# Fitting a nanobody to a helical face of carboxymuconolactone decarboxylase

A surface that mixes hydrocarbon with charge poses a chemical problem: a binder must cover the oily patches without stripping water from charged groups it cannot pair. The target, a carboxymuconolactone decarboxylase from Actinomycetes (possibly one domain of it), presents such a surface, mostly on helices. All structures and binding outcomes here come from computation rather than measurement.

Target sequence: MATGTTPVLDAAAEINAVSLSRTDLDPRTLMIARISALVAVDAPVGSYLMHIGPAAEVGLTVDDVEDVLVAVAPIVGTPRLLASARKIAEAFDLAIQIGAEDDIQ

Starting nanobody: EVQLVESGGGLVQAGGSLRLSCAASGSRILNLLRRWYRQAPGKQRELVASITFSGNTNYVDSVKGRFTISRDNAENTLYLQMNSLKPEDTAVYYCWDLSGGFGDRDYWGQGTQVTVSS

In silico complex, binder last:
Amino acid sequence: MATGTTPVLDAAAEINAVSLSRTDLDPRTLMIARISALVAVDAPVGSYLMHIGPAAEVGLTVDDVEDVLVAVAPIVGTPRLLASARKIAEAFDLAIQIGAEDDIQ
Amino acid sequence: EVQLVESGGGLVQAGGSLRLSCAASGSRILNLLRRWYRQAPGKQRELVASITFSGNTNYVDSVKGRFTISRDNAENTLYLQMNSLKPEDTAVYYCWDLSGGFGDRDYWGQGTQVTVSS
Repeated sequence: MATGTTPVLDAAAEINAVSLSRTDLDPRTLMIARISALVAVDAPVGSYLMHIGPAAEVGLTVDDVEDVLVAVAPIVGTPRLLASARKIAEAFDLAIQIGAEDDIQ
Repeated sequence: EVQLVESGGGLVQAGGSLRLSCAASGSRILNLLRRWYRQAPGKQRELVASITFSGNTNYVDSVKGRFTISRDNAENTLYLQMNSLKPEDTAVYYCWDLSGGFGDRDYWGQGTQVTVSS
């Protein structure tokens, strides 16, 4: 992406960098905790999309994410859990489309 | 864990049609990506078609317009409708399900043979 000025996204990146530097959680555990939090706050599709790459880098699988959904279900409830599953699937579809569009020229 | 069983293969004359089925066992909320692959004798396994949870499909160029991937979520079954079959389509066809984070731990079926005679 070209270097445009995006103050909100820049602030979010800085907050993320500080968070990463101050936690002792291993990368896999950190990602599980963040996905659980995304489910709990009913995060938008874009938030899940930004986590697909990092989740893959730390070795999370689709089965792992399924297990996270099961684990948090007693806390967030079935409607929130199903909505989150739909948003995760939508984010994955977008990630695939973005990769395919680079090939279509 | 997901187990995949393909069916519907067989011998068919060129120009004919077959419908492959892949029954998936197990219940899982995140059915993000399913694919059909094929492997002809002496060749590497190649992607044929894919379908995402939202229904977005992709096909290898050699089958576009002839093959259709679809699924029935209620029966947890993936389909490949193959029309206008050519001898070049002769291969073992495999069902595939994404679970292992981009290739290493994905689920595969045992395959079903499709033979297209001229």

Numbering is sequential along each chain and follows no antibody scheme. Every edit is to the binder, and each candidate is compared with the template, the best design so far.

## CDR1 and its neighboring loops

Q: What happens when the starting design receives L30K in CDR1 and S99F in CDR3?

A: The candidate ranks far lower and cannot be placed reliably on the target. Binder L30 normally nestles among target V62, V65, E66, L69, A85 and I88, while S99 forms backbone hydrogen bonds with target V62 and D63. Lysine plausibly suits that mostly oily patch poorly, though phenylalanine may contribute.

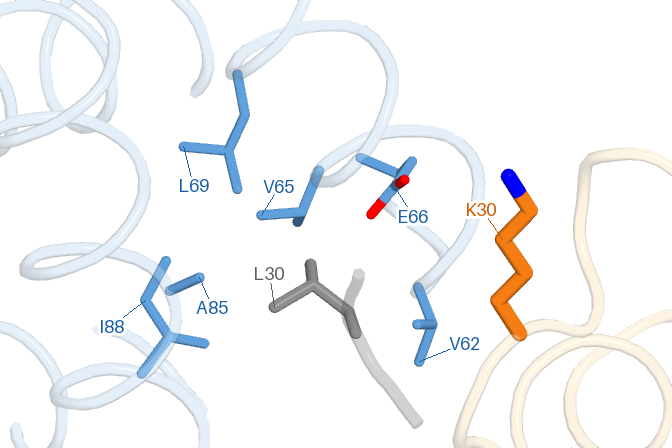
L30K, overlaid on the template's pose, by target V62, V65, E66, L69, A85 and I88, with the old side chain gray, the new orange and target residues blue. These views use one predicted model apiece and draw its polar contacts as dashes; only those that persist from model to model count as bonds in the text.

Q: How do L32N in CDR1 and F102V in CDR3 fare?

A: This is expected to be a weaker binder, with an uncertain position. In the template, L32 covers target V62, A89 and F92, and F102 lies against target I52, A56 and F92. Both edits remove hydrocarbon around F92, a possible cause.

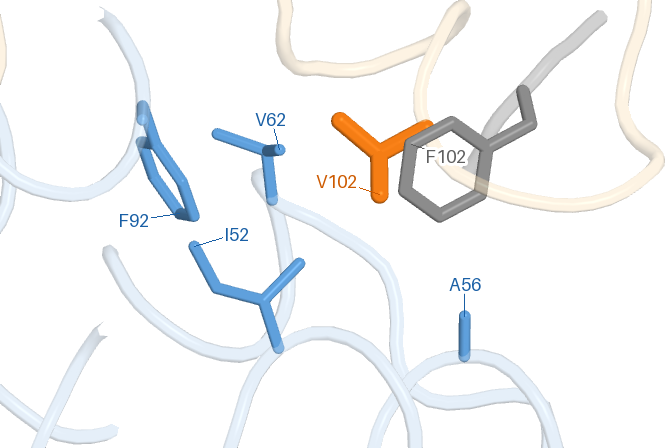
F102V with target I52, A56, V62 and F92.

Q: What about R28I in CDR1 with F102P?

A: The pair is computed to be very unfavorable, and no dependable arrangement emerges. Isoleucine cannot reproduce R28's salt bridge to target D63. Proline removes the aromatic ring and constrains the CDR3 backbone, so either edit could be responsible.

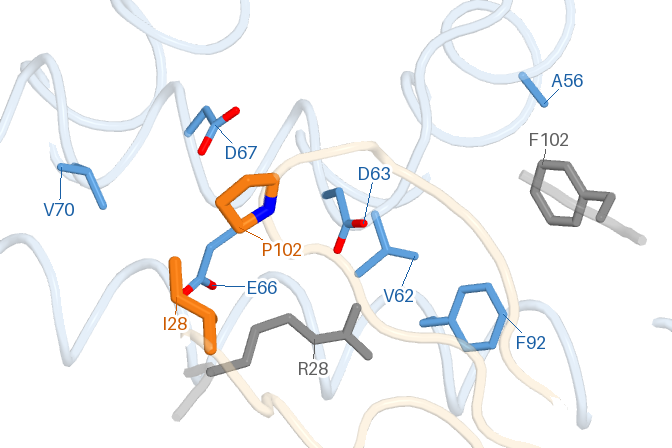
F102P and R28I, overlaid on the template's pose, near target A56, D63, E66 and F92.

Q: What does L30K do alongside S54I in CDR2?

A: It ranks much lower, with the binder's placement unresolved. Isoleucine lacks the hydroxyl that S54 offers target D93. Since L30K has now fared badly with different partners, suspicion falls on putting charge into the leucine's patch.

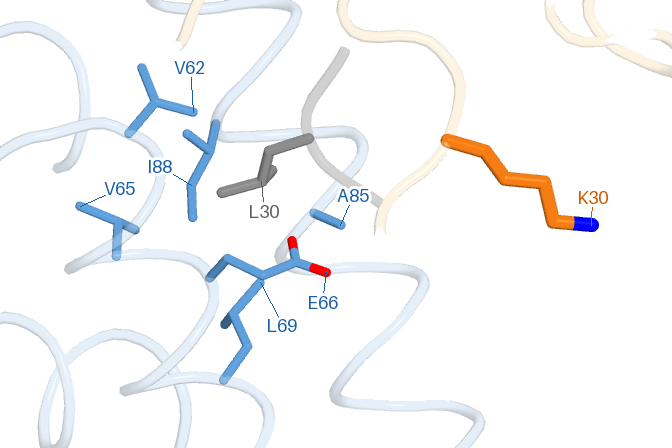
L30K, overlaid on the template's pose, among target V65, E66, L69, A85 and I88.

Q: And R28Y with N56A in CDR2?

A: A much weaker binder is expected, and the modelled complex is unreliable. Binder N56 only grazes target D93 and Q97, whereas R28 pairs with target D63 and leans on E66. Losing a positive charge beside these acids seems the likelier explanation.

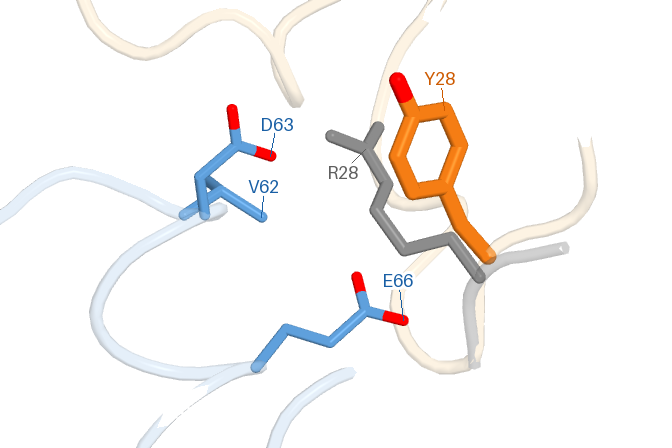
R28Y beside target V62, D63 and E66.

## CDR2 and CDR3 on either side of target F92

Q: What follows from F53Y in CDR2 and L98I in CDR3?

A: The ranking is about the same, and the starting design remains the template. Y53 keeps phenylalanine's contact with target A89, reaches R86 and adds a backbone hydrogen bond to D93. I98 stays on target F92 but trades V62 for I96.

The binder shifts, gaining a salt bridge from its R34 to target D93 while its L30 loses touch with target V62 and E66. Gains and losses apparently cancel.

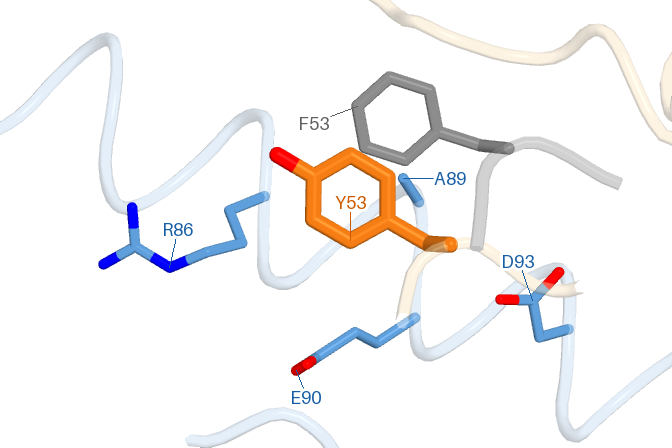
F53Y near target R86, A89, E90 and D93.

Q: How does CDR3 respond to G101L and F102L?

A: This candidate is expected to be a stronger binder and becomes the template. G101 scarcely reaches target L60 and T61, but L101 rests against both, plus A55, A56 and V62. L102 keeps only target A56 from phenylalanine's contacts.

Covering this largely nonpolar surface probably outweighs what is given up, including binder S99's backbone bond to target D63.

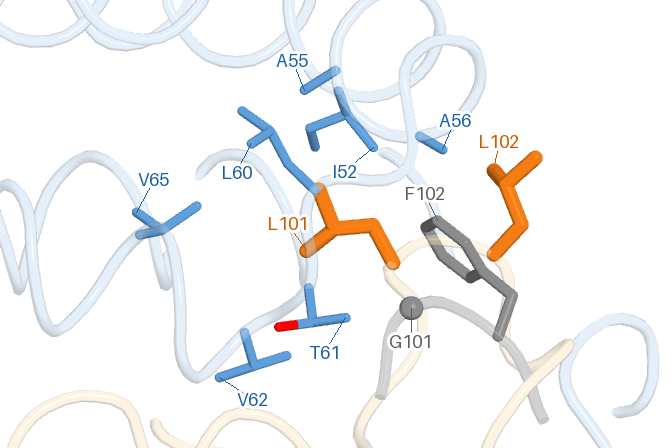
G101L and F102L with target I52, A55, A56, L60, T61 and V62.

Q: What is the effect of S54T and L98Q?

A: The pair is computed to be favorable, and both edits are carried forward. T54 keeps serine's hydrogen bond to target D93 and adds a backbone one. Q98 stays against target V62 but leaves F92.

Elsewhere, binder R28 gains a salt bridge to target E66, and binder F53 gains contact with target E90 and a backbone bond to D93. Better pairing with the acids may explain the gain, though neither edit is isolated.

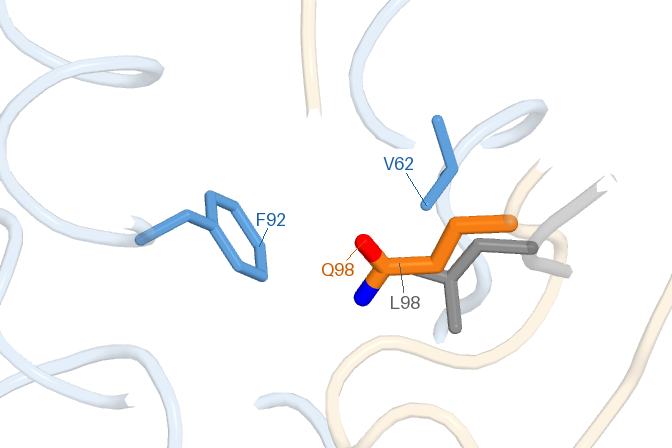
L98Q beside target V62 and F92.

## The nonpolar center and its charged rim

Q: Where do L30I and T54D leave the design?

A: They rank it far lower. The binder sits differently: I30 retains target E66 and L69 but loses V65, A85 and I88, while D54 abandons target D93 for a salt bridge with R86. Repulsion between the aspartates, or a poor fit for isoleucine's branch near the backbone, could drive the move.

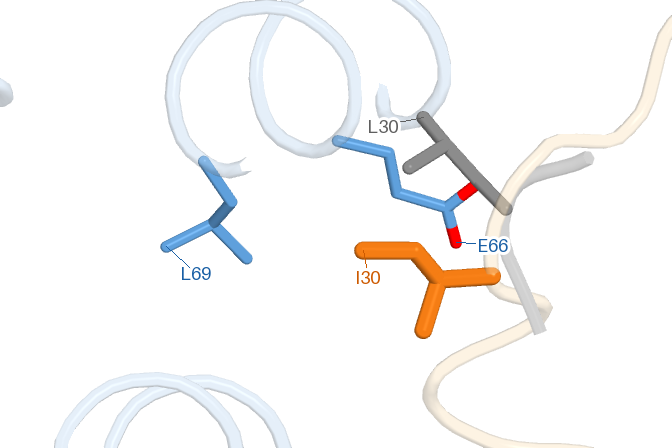
L30I with target E66 and L69, the earlier binder superimposed on the candidate's pose.

Q: What comes of N31P in CDR1 and Q98E?

A: The computed effect is strongly unfavorable. P31 settles against target A89, which asparagine merely brushed, and E98 moves from target V62 to I96. As the binder shifts, its S99 loses the backbone bond to target V62 and its L101 leaves target A55 and A56. Added negative charge facing an acidic site may be to blame, as may proline's rigidity.

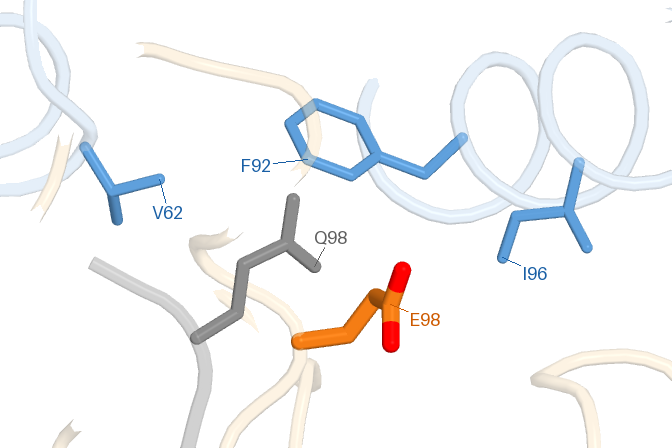
Q98E with target V62, F92 and I96.

Q: How about L32Y with G100L in CDR3?

A: The candidate is expected to be a far weaker binder and has no trustworthy placement. Tyrosine may crowd the space L32 fills between target V62, A89 and F92. G100 hardly meets target V62, but its flexibility could matter to the loop.

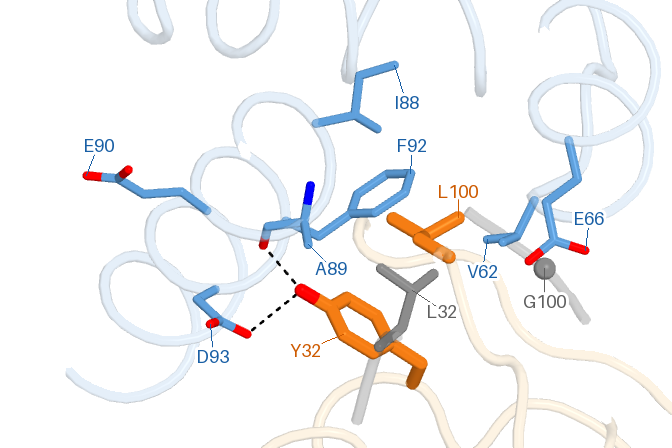
L32Y and G100L near target V62, I88, A89, F92 and D93.

Q: What do S99R and R105L, both in CDR3, bring?

A: This candidate ranks higher and takes over as the template. R99 keeps serine's backbone bond to target V62. R105 skims target G59 and T61, and L105 skims only T61. These nearly unchanged contacts do not explain the gain.

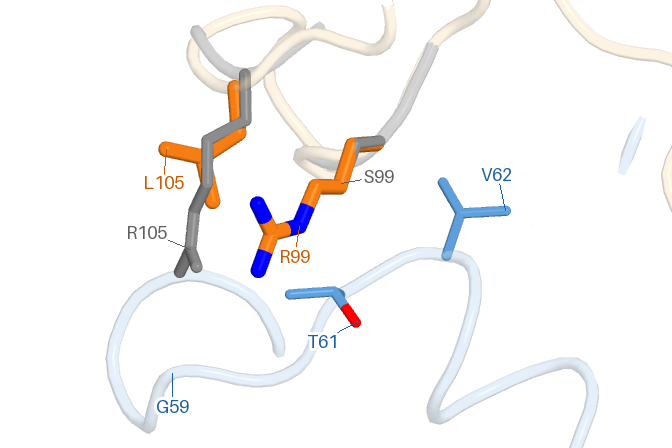
S99R and R105L by target G59, T61 and V62.

## The loops around target V62, D63 and E66

Q: What results from I29L in CDR1 and Y107K in CDR3?

A: A weaker binder is expected. L29 touches target L69 but gives up isoleucine's contact and backbone bond with E66. K107 makes no lasting contact, whereas tyrosine lay against target D63 and hydrogen-bonded to it.

Binder R99 picks up a salt bridge to target D63, but binder R28 loses its bridges to both D63 and E66, probably a poor exchange.

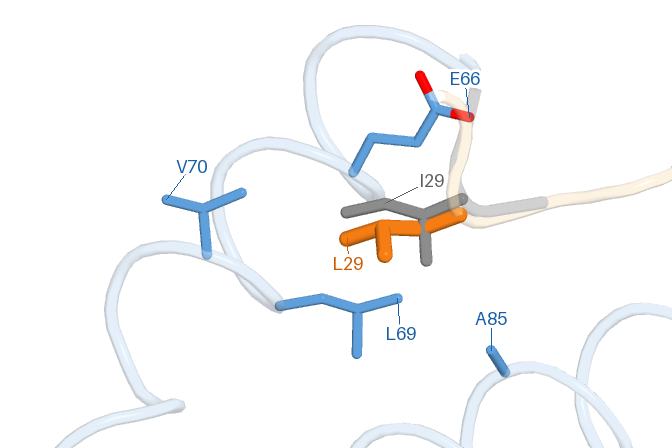
I29L among target E66, L69, V70 and A85.

Q: How does T52N in CDR2 fare with the reversal R99S?

A: It ranks much lower, leaving the binding geometry in doubt. Binder T52 only lightly touches target D93 and I96, and earlier templates made the backbone bond to target V62 with serine at 99. That casts suspicion on T52N, but the contacts offer no clear cause.

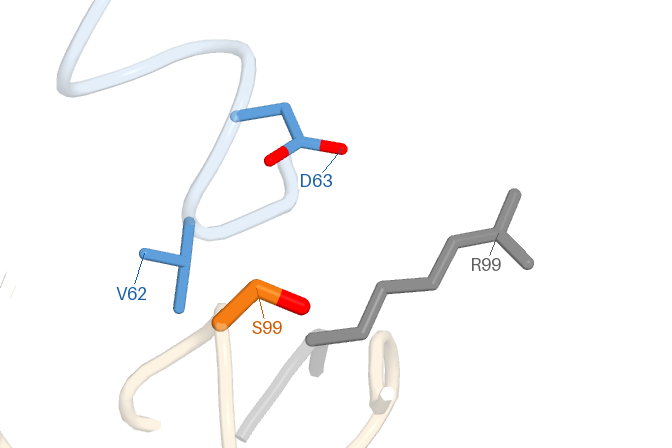
R99S, overlaid on the template's pose, beside target V62 and D63.

Q: What happens when I29L is paired with T54I?

A: The ranking is essentially unchanged, and the template stays. Here L29 keeps the contact and backbone bond with target E66 and adds L69. I54 loses the side-chain hydrogen bond to target D93 but retains the backbone one.

The hydroxyl therefore looks dispensable here. Leucine's tolerance at 29 also points to Y107K as the likelier liability in their shared candidate.

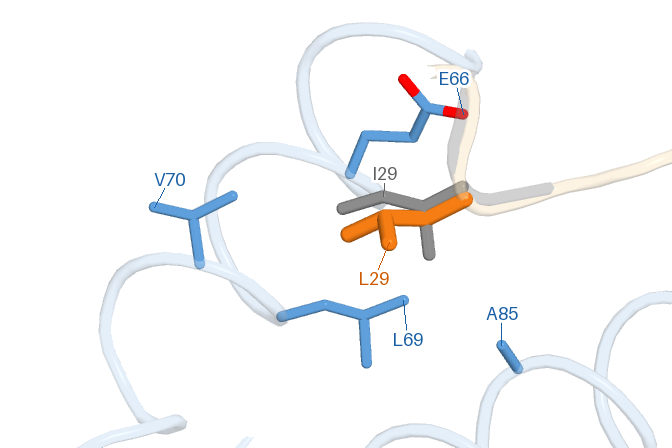
I29L with target E66, L69, V70 and A85.

Q: And I29V with L102T?

A: Predicted binding is about level, so neither edit is kept. V29 preserves the backbone bond to target E66, while its side chain moves from E66 to A85. T102 only brushes target A56, where leucine rested, and binder R28 lets go of target E66. These contacts appear to have some slack.

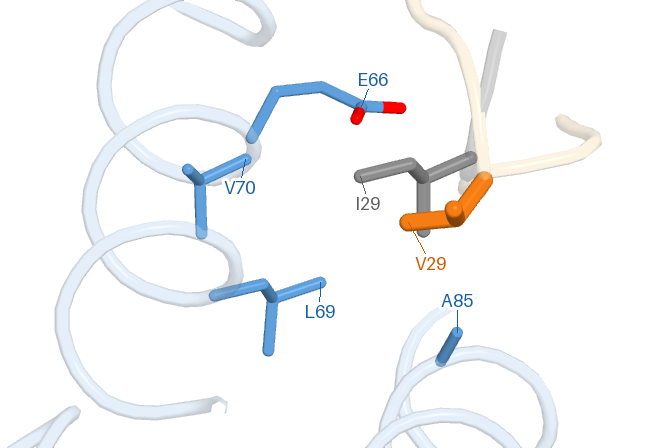
I29V near target E66, L69, V70 and A85.

Q: What do the reversal L101G and D106S do in CDR3?

A: Together they are computed to be highly unfavorable. L101 spans target A55, A56, L60, T61, V62 and F92, while glycine only grazes V62. Binder L102 moves onto target T61 and F92, apparently without compensating. Neither residue at 106 holds a steady target contact, so the missing leucine is the probable cause.

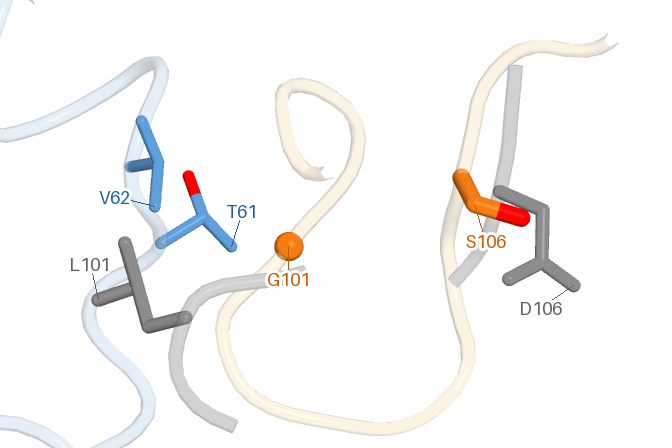
L101G and D106S with target T61 and V62, the earlier binder superimposed on the candidate's pose.

Q: What about L32W with L101Y?

A: The candidate ranks far lower, and its position cannot be established. Both leucines contact target V62 and F92, so two larger rings may overcrowd that shared surface. Their separate effects are unknown.

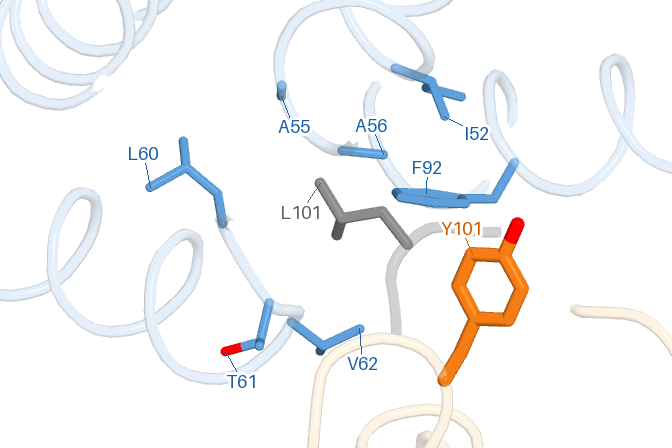
L101Y, overlaid on the template's pose, among target A55, A56, L60, T61, V62 and F92.

## The whole interface

The best design carries S54T, L98Q, S99R, G101L, F102L and R105L. It is expected to be a much stronger binder than the start, and its interface is predicted with confidence.

Final nanobody: EVQLVESGGGLVQAGGSLRLSCAASGSRILNLLRRWYRQAPGKQRELVASITFTGNTNYVDSVKGRFTISRDNAENTLYLQMNSLKPEDTAVYYCWDQRGLLGDLDYWGQGTQVTVSS

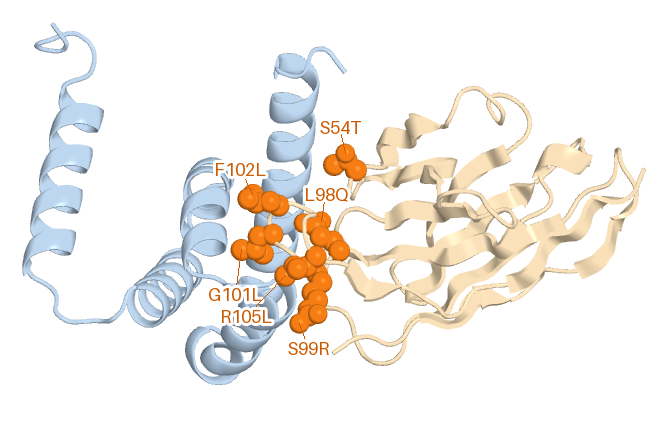
The final complex, with the target pale blue, the binder pale orange and side chains that differ from the start as orange spheres.

The predictions favor leucines at the core of the binder's interface: L30 against target V65, L69, A85 and I88; L32 against target V62, A89 and F92; and L101 across target A55, A56, L60, T61, V62 and F92.

Around them, the target's acids call for positive or hydrogen-bonding partners. Binder R28 pairs with target D63 and E66, and binder Y107 bonds to D63. Backbone bonds join binder 29 and 30 to target E66, binder 53 and 54 to target D93, and binder 99 to target V62. There is some freedom in aliphatic side chains at binder 29, threonine or isoleucine at 54, and leucine or threonine at 102.

Because edits came in pairs, the cautions are inferences. The predictions argue against lysine or isoleucine at binder 30, asparagine or large rings at 32, glycine or tyrosine at 101, removing R28 or Y107, and placing acids at 54 or 98.